Side-chain swaps in a minibinder against a PAX-interacting protein 1 BRCT domain

The starting design is a 92-residue minibinder that lays three strands across a helical face of its target, a BRCT domain of bovine PAX-interacting protein 1. Every structure and binding outcome here is a prediction, with no experimental measurement behind it.

Target sequence: ESCQIFFGITACLSQVSPEDRSALWAMLTFHGGGCQLNLNRKCTHLVVPEPKGEKYECALRRASIKIVTPDWVLDCISEKTRKDEALYHP

Starting design: RSLFSPGSRSVAILSPGSSGSAFLLVQVSDRASRRERAVARSRLREVLRRADSIDRLLVLVRIDGPLTEIPFSRGDRARAKREIRRALRRLR

Structure prediction before any mutation:
């Protein structure tokens, strides 16, 4: 139902302050998703505010990983649906 | 740039959860309009009003300081209500 917006998603959080990480982690996990700090083959998404850094460059080379800004997480929750990740590329 | 730094957008998001769960995120910047403040108060009051019927609640609040996380299960309702009321007072 609506609380499972992020079912099947495993998000790696990058370049976010400890406060933002705590909030994003809570938002994702409350709505059915998984979170981690490492970018590995379990990840389906990289959440990153700016298009730079080692994790970002690594994610660009992997077609299996969708790259989104933190606004994607907020908007999915606000609109109660999984938004198109392509609209949220940094 | 940062979700919760000064100058970040003001948000008040209440989403329903499954099986009697609810999630509330409230951030009110120092530049928030009267309307944005009113929406934030409305969301907090709604959760407070429904608190006895919610089995699991997560509230994230930043109004004028660090982010406050108010998680509760059924055994913690009184504490959650106190924290929500405190947040309402800070929004005045």
């Amino acid at each position: 139902e609506s609380c499972q917006i992020f079912f099947g998603i495993t998000a790696c959080l990058s370049q976010v302050s400890p406060e933002d990480r705590s909030a994003l982690w809570a938002m994702l996990t409350f709505h059915g998703g998984g979170c981690q700090l490492n970018l590995n083959r379990k990840c389906t998404h990289l959440v990153v505010p700016e298009p730079k850094g080692e994790k970002y460059e690594c994610a660009l080379r992997r077609a299996s990983i969708k790259i989104v800004t933190p606004d994607w997480v907020l908007d999915c929750i606000s609109e109660k649906t999984r938004k198109d990740e392509a609209l949220y590329h940094p | 740039r940062s979700l919760f730094s000064p100058g970040s957008r003001s948000v008040a998001i209440l989403s329903p959860g499954s099986s009697g769960s609810a999630f509330l995120l409230v951030q009110v910047s120092d530049r928030a309009s009267r309307r944005e403040r009113a929406v934030a108060r409305s969301r907090l009051r709604e959760v407070l009003r429904r608190a006895d019927s919610i089995d699991r609640l997560l509230v994230l609040v930043r109004i004028d300081g660090p982010l406050t996380e108010i998680p509760f299960s059924r055994g913690d309702r009184a504490r959650a209500k106190r924290e929500i009321r405190r947040a309402l007072r800070r929004l005045r």

On the binder's first strand, I13 rests against target I77 and S78, and S15 hydrogen-bonds to target H31. The second strand brings F23 and L25 onto target M27. The third runs R56, L58, L60 and R62 along the target from F30 to E19, while binder loops add L3, R9 and L67. Each candidate is built from, and compared with, the best design so far, called the incumbent. Residues belong to the binder unless marked as the target's.

Carrying A22I, R56E and L58F, the binder is predicted to bind far worse than the starting design. Beforehand, A22 grazes target F30, R56 lies against it, and L58 touches target A26 and F30. The candidate has no reliable placement. Crowding around that aromatic ring is plausible, but the swaps cannot be judged separately.

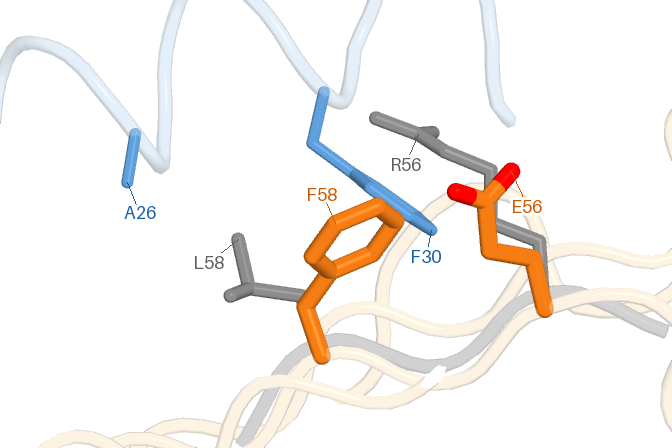
L58F and R56E laid onto the incumbent's pose near target A26 and F30, with old side chains gray, new ones orange and target residues blue. These views use one predicted model apiece and draw its polar contacts as dashes; the text counts only contacts that most of the models share.

Predicted affinity following R56D turns out far lower, and the binding geometry becomes uncertain. Arginine can lay its long chain and flat, cationic tip against a ring such as target F30. Short, negative aspartate probably cannot replace that contact.

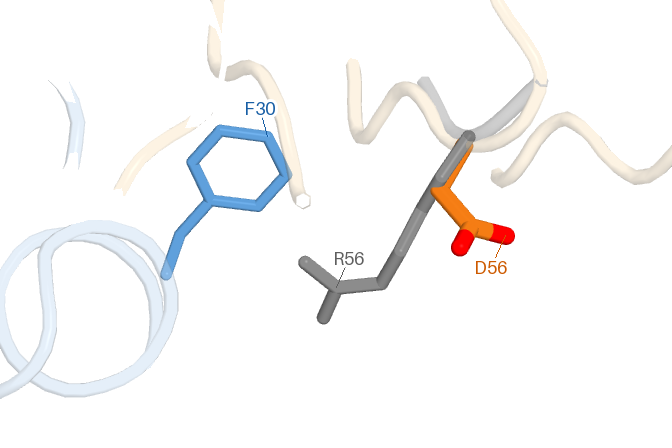
R56D overlaid on the incumbent's pose beside target F30.

Note on F23R: modelled binding goes down sharply. On the second strand, F23 nestles among target M27, F30, H31 and I77. The arginine candidate finds no convincing fit, perhaps because burying a charge in this largely nonpolar patch is costly.

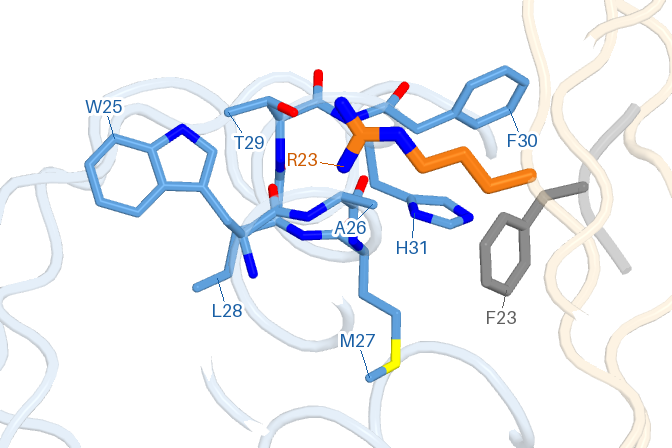
F23R overlaid on the incumbent's pose, with target residues including M27, F30 and H31.

G65Q, in a loop bordering the binding region, is predicted to disfavor binding. G65 only brushes target E19, and the glutamine cannot be placed with confidence. The loop may need glycine's backbone freedom, though the contacts alone offer no explanation.

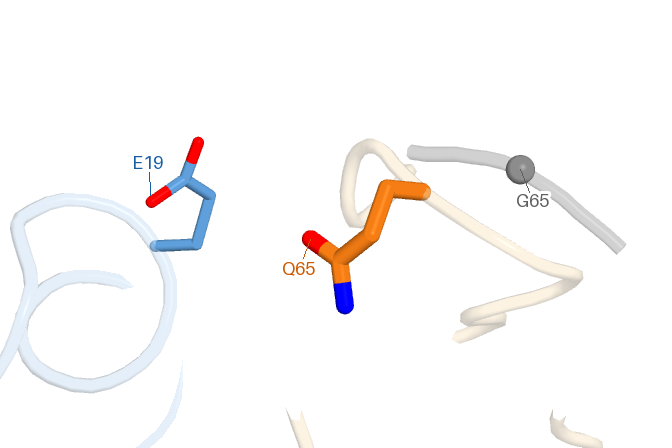
G65Q near target E19.

If R62M is introduced, binding is expected to weaken. R62 lies against target E19 and forms a salt bridge with it, whereas methionine holds no lasting contact. L67 also loses its packing against target E19. A new hydrogen bond from E69 to target S22 apparently does not make up for these losses.

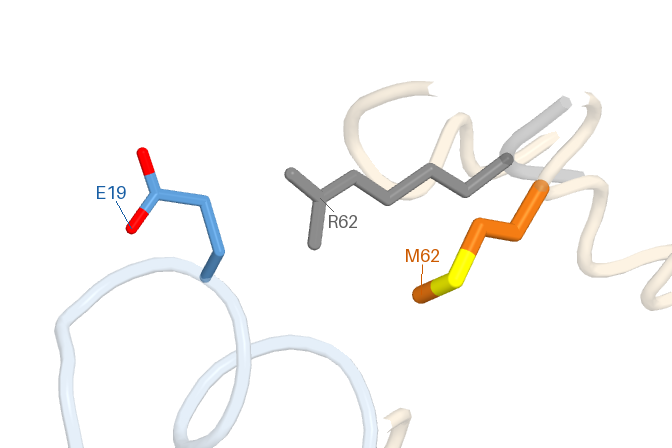
R62M beside target E19.

With F4V, L14Q and R56E, the binder is predicted to bind far worse than the incumbent. Loop residue F4 skims target D20 and A23, and first-strand L14 skims target K80. No dependable arrangement emerges afterward. An acid again replaces R56 beside target F30, a reasonable suspect given R56D, although the other swaps may contribute.

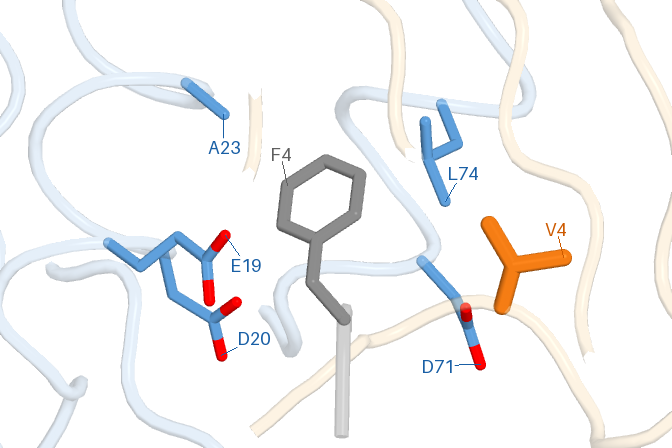
F4V overlaid on the incumbent's pose near target E19, D20, A23, D71 and L74.

Computed affinity following F4K turns out far lower. Lysine might seem suited to nearby target D20, yet the candidate has no clear binding mode. The light contacts of F4 do not explain so large a loss; its ring may help organize the loop.

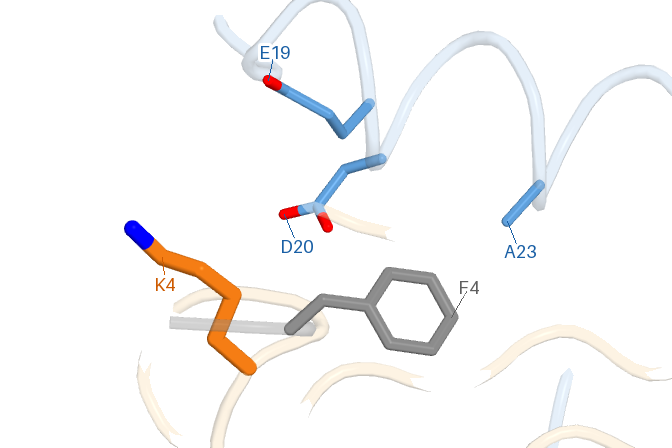
F4K near target E19, D20 and A23.

Note on R9F, L58F and L60V: predicted binding falls steeply. R9F removes the charge that pairs with target D71 and D75, while the other swaps reshape the leucine surface covering target A23, A26 and F30. With no trustworthy structure for the complex, the loss cannot be apportioned.

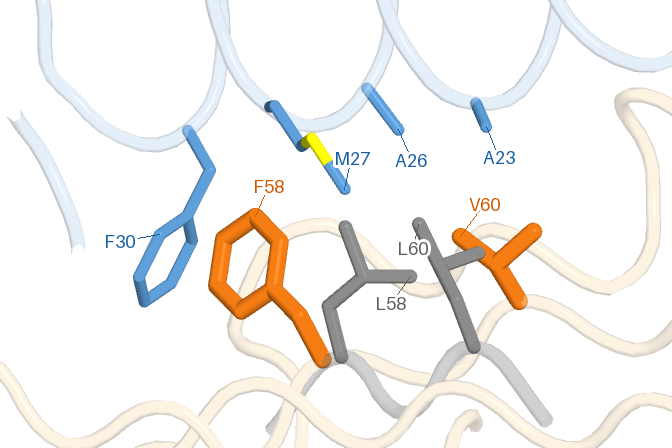
L58F and L60V facing target A23, A26, M27 and F30.

L67M, in a loop within the binding region, has a roughly neutral influence on predicted binding. Methionine keeps the packing and backbone hydrogen bond to target E19, though packing against target A23 lapses, as does that of L3 against target D20. A backbone bond needs no particular side chain, which may explain the tolerance. The starting design remains the incumbent.

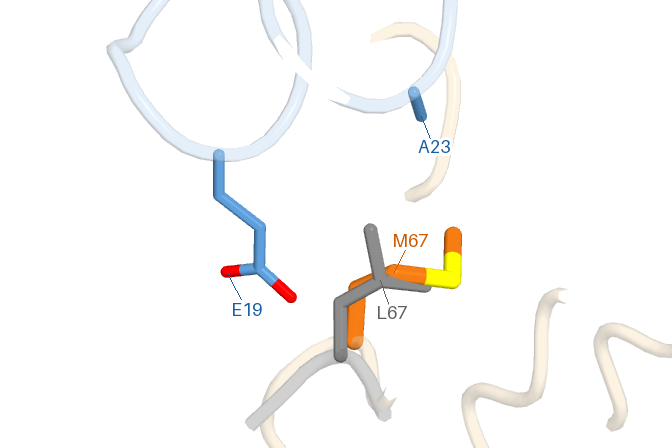
L67M beside target E19 and A23.

If L58I is introduced, binding is predicted to weaken. Leucine fits against target A26 and F30, while the isoleucine candidate's position is unresolved. The two are equal in size and similarly nonpolar, so branching closer to the backbone probably spoils the fit.

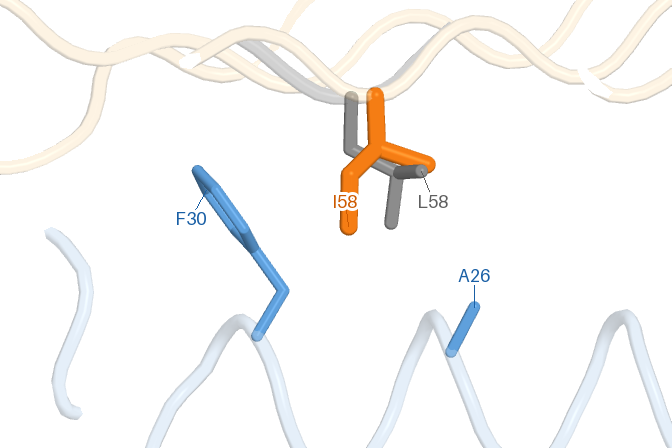
L58I facing target A26 and F30.

Carrying L3Y, R9L and L58A, the binder is modelled as binding far worse than the incumbent. These swaps enlarge the residue touching target D20, remove the charge paired with target D71 and D75, and shorten the side chain reaching target A26 and F30. Any could matter, and the new contacts are too uncertain to read.

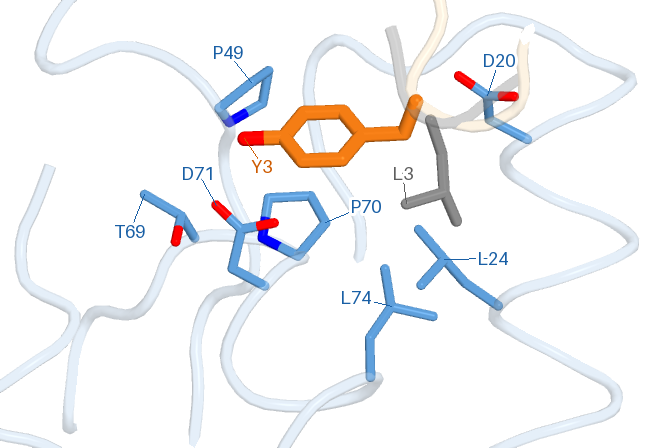
L3Y among target residues including D20, L24, P70, D71 and L74.

Predicted affinity following S18M, F23H and R62H turns out far lower, with no settled orientation on the target. First-strand S18 scarcely reaches target C3, but F23 occupies the patch around target M27 and F30, and R62 pairs with target E19. Histidine, shorter than arginine and mostly neutral, is unlikely to preserve that salt bridge, though this is only one possible cause.

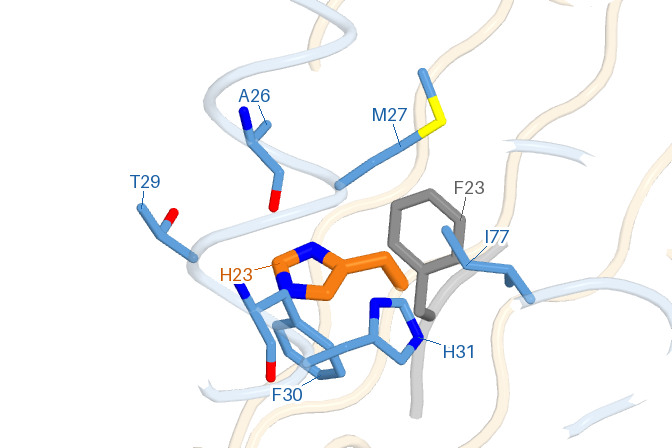
F23H overlaid on the incumbent's pose, with target residues including M27, F30, H31 and I77.

Note on R9Y, S18F and L60Y: computed binding drops heavily. Aromatic rings replace the arginine paired with target D71 and D75, the serine near target C3 and the leucine on target A23. The candidate cannot be positioned reliably. Lost charge pairing and crowding against the helix are both plausible.

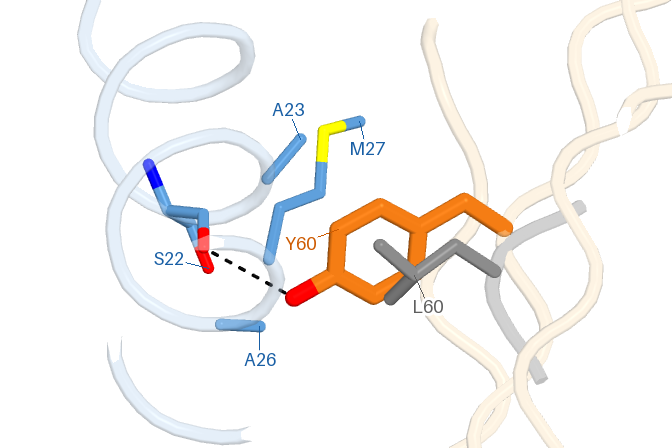
L60Y near target S22, A23, A26 and M27.

R62L, within the binding region, strongly disfavors predicted binding and leaves the complex poorly defined. Like methionine, leucine cannot form a salt bridge with target E19. Together, the two single swaps suggest that nonpolar bulk is no substitute for arginine's charge and reach.

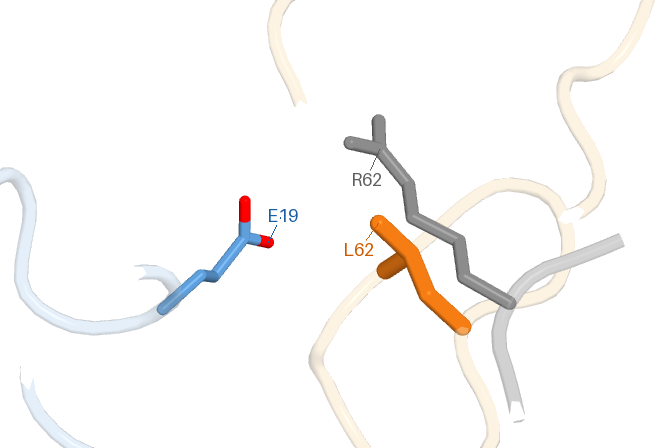
R62L beside target E19.

If P16L is introduced, binding is expected to improve. P16 lightly touches target S2, C3 and K80, and leucine only brushes target S2, so its contacts do not explain the gain. Proline lacks a backbone amide hydrogen and often distorts strands, so leucine may steady the first strand. This candidate becomes the incumbent.

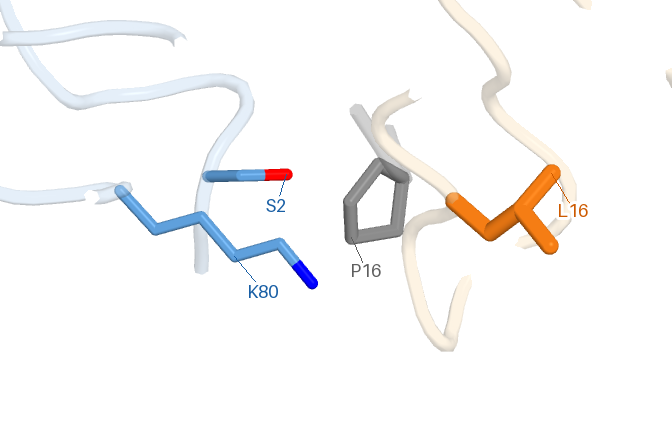
P16L near target S2 and K80.

Carrying S18G, F23S and A51L, the binder is predicted to bind better than the P16L incumbent. Position 18 trades the incumbent's hydrogen bond to target E1 for a glancing contact with target S2. S23 gives up phenylalanine's packing against target M27 and I77, but still touches target F30 and hydrogen-bonds to target H31. L58 now reaches target M27 as well. Helical position 51 has no lasting target contact before or after. A small polar residue at 23 may let the sheet settle differently, but no swap can be credited alone. All three are carried forward.

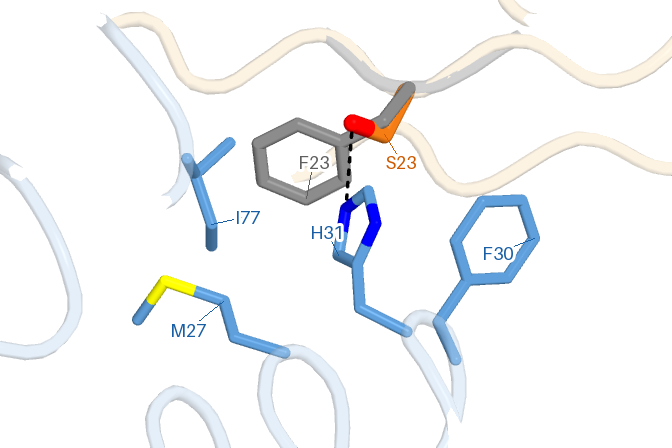
F23S among target M27, F30, H31 and I77.

Modelled affinity following L60E turns out far lower. L60 covers the small nonpolar side chain of target A23, and the glutamate candidate has no credible placement. Burying a carboxylate there, near acidic target E19 and D20, is probably unfavorable.

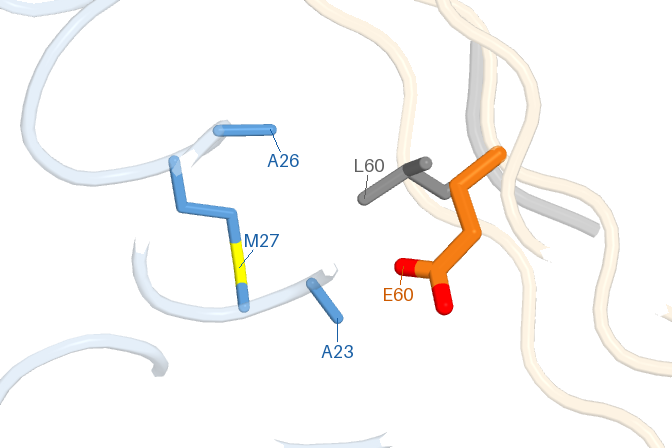
L60E facing target A23, A26 and M27.

Note on L58R: predicted binding goes down sharply. Arginine still lies against target A26 and F30 but loses target M27, while L3 gains a contact with target P70. The likely cost is a charge in the nonpolar center of the interface, even with much of the packing retained.

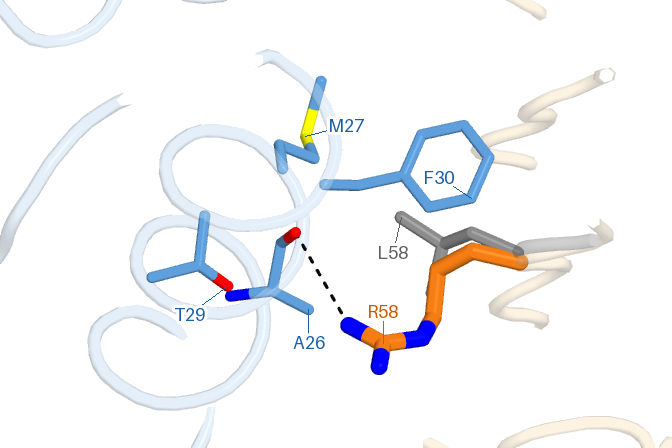
L58R among target A26, M27, T29 and F30.

S73D, in a loop outside the contact surface, is predicted to favor binding. Neither serine nor aspartate holds a steady contact with the target, so the contacts leave this unexplained. Aspartate might stabilize its arginine-rich stretch of the binder. The swap is kept.

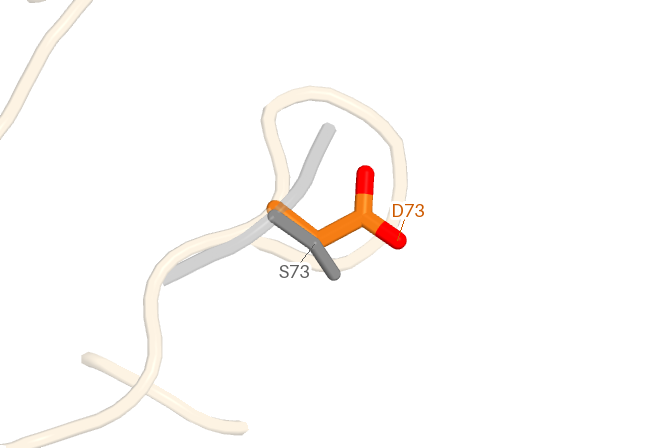
S73D, with no target residue close enough to draw.

The best design overall carries P16L, S18G, F23S, A51L and S73D. It is predicted to bind far better than the starting design, and its interface is modelled with confidence.

Final design: RSLFSPGSRSVAILSLGGSGSASLLVQVSDRASRRERAVARSRLREVLRRLDSIDRLLVLVRIDGPLTEIPFDRGDRARAKREIRRALRRLR

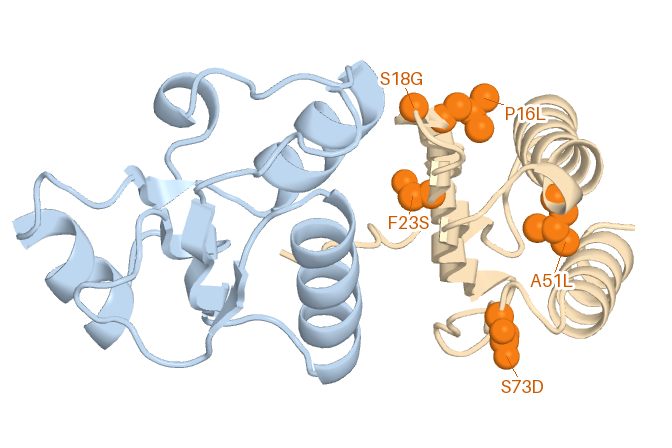
The final complex, with the target pale blue, the binder pale orange and side chains that differ from the start as orange spheres.

Against this target, the predictions favor a nonpolar strand surface over target A23, A26, M27 and F30, supplied by L25, L58 and L60. Leucine is preferred at 58, where even isoleucine fares worse, and also at 60. Arginines flank this patch: R56 lies against target F30 and hydrogen-bonds to its backbone, and R62 pairs with target E19. Position 67 adds a backbone hydrogen bond to target E19 and accepts leucine or methionine.

Around that center, the favored design keeps F4 against target A23 and glycine at 65. Position 23 need not be aromatic, since serine bonded to target H31 serves well, at least alongside G18 and L51. I13 covers target L74, I77 and S78, L3 touches target L74, and S2 hydrogen-bonds to target D20, though these positions, like L25, are not tested individually.

The predictions argue against charges at 58 or 60, arginine at 23, lysine at 4, an acid at 56 and nonpolar replacements for R62. They favor preserving the central leucines and flanking arginines while allowing changes with little direct target contact, such as leucine for the strand proline at 16 and aspartate at 73.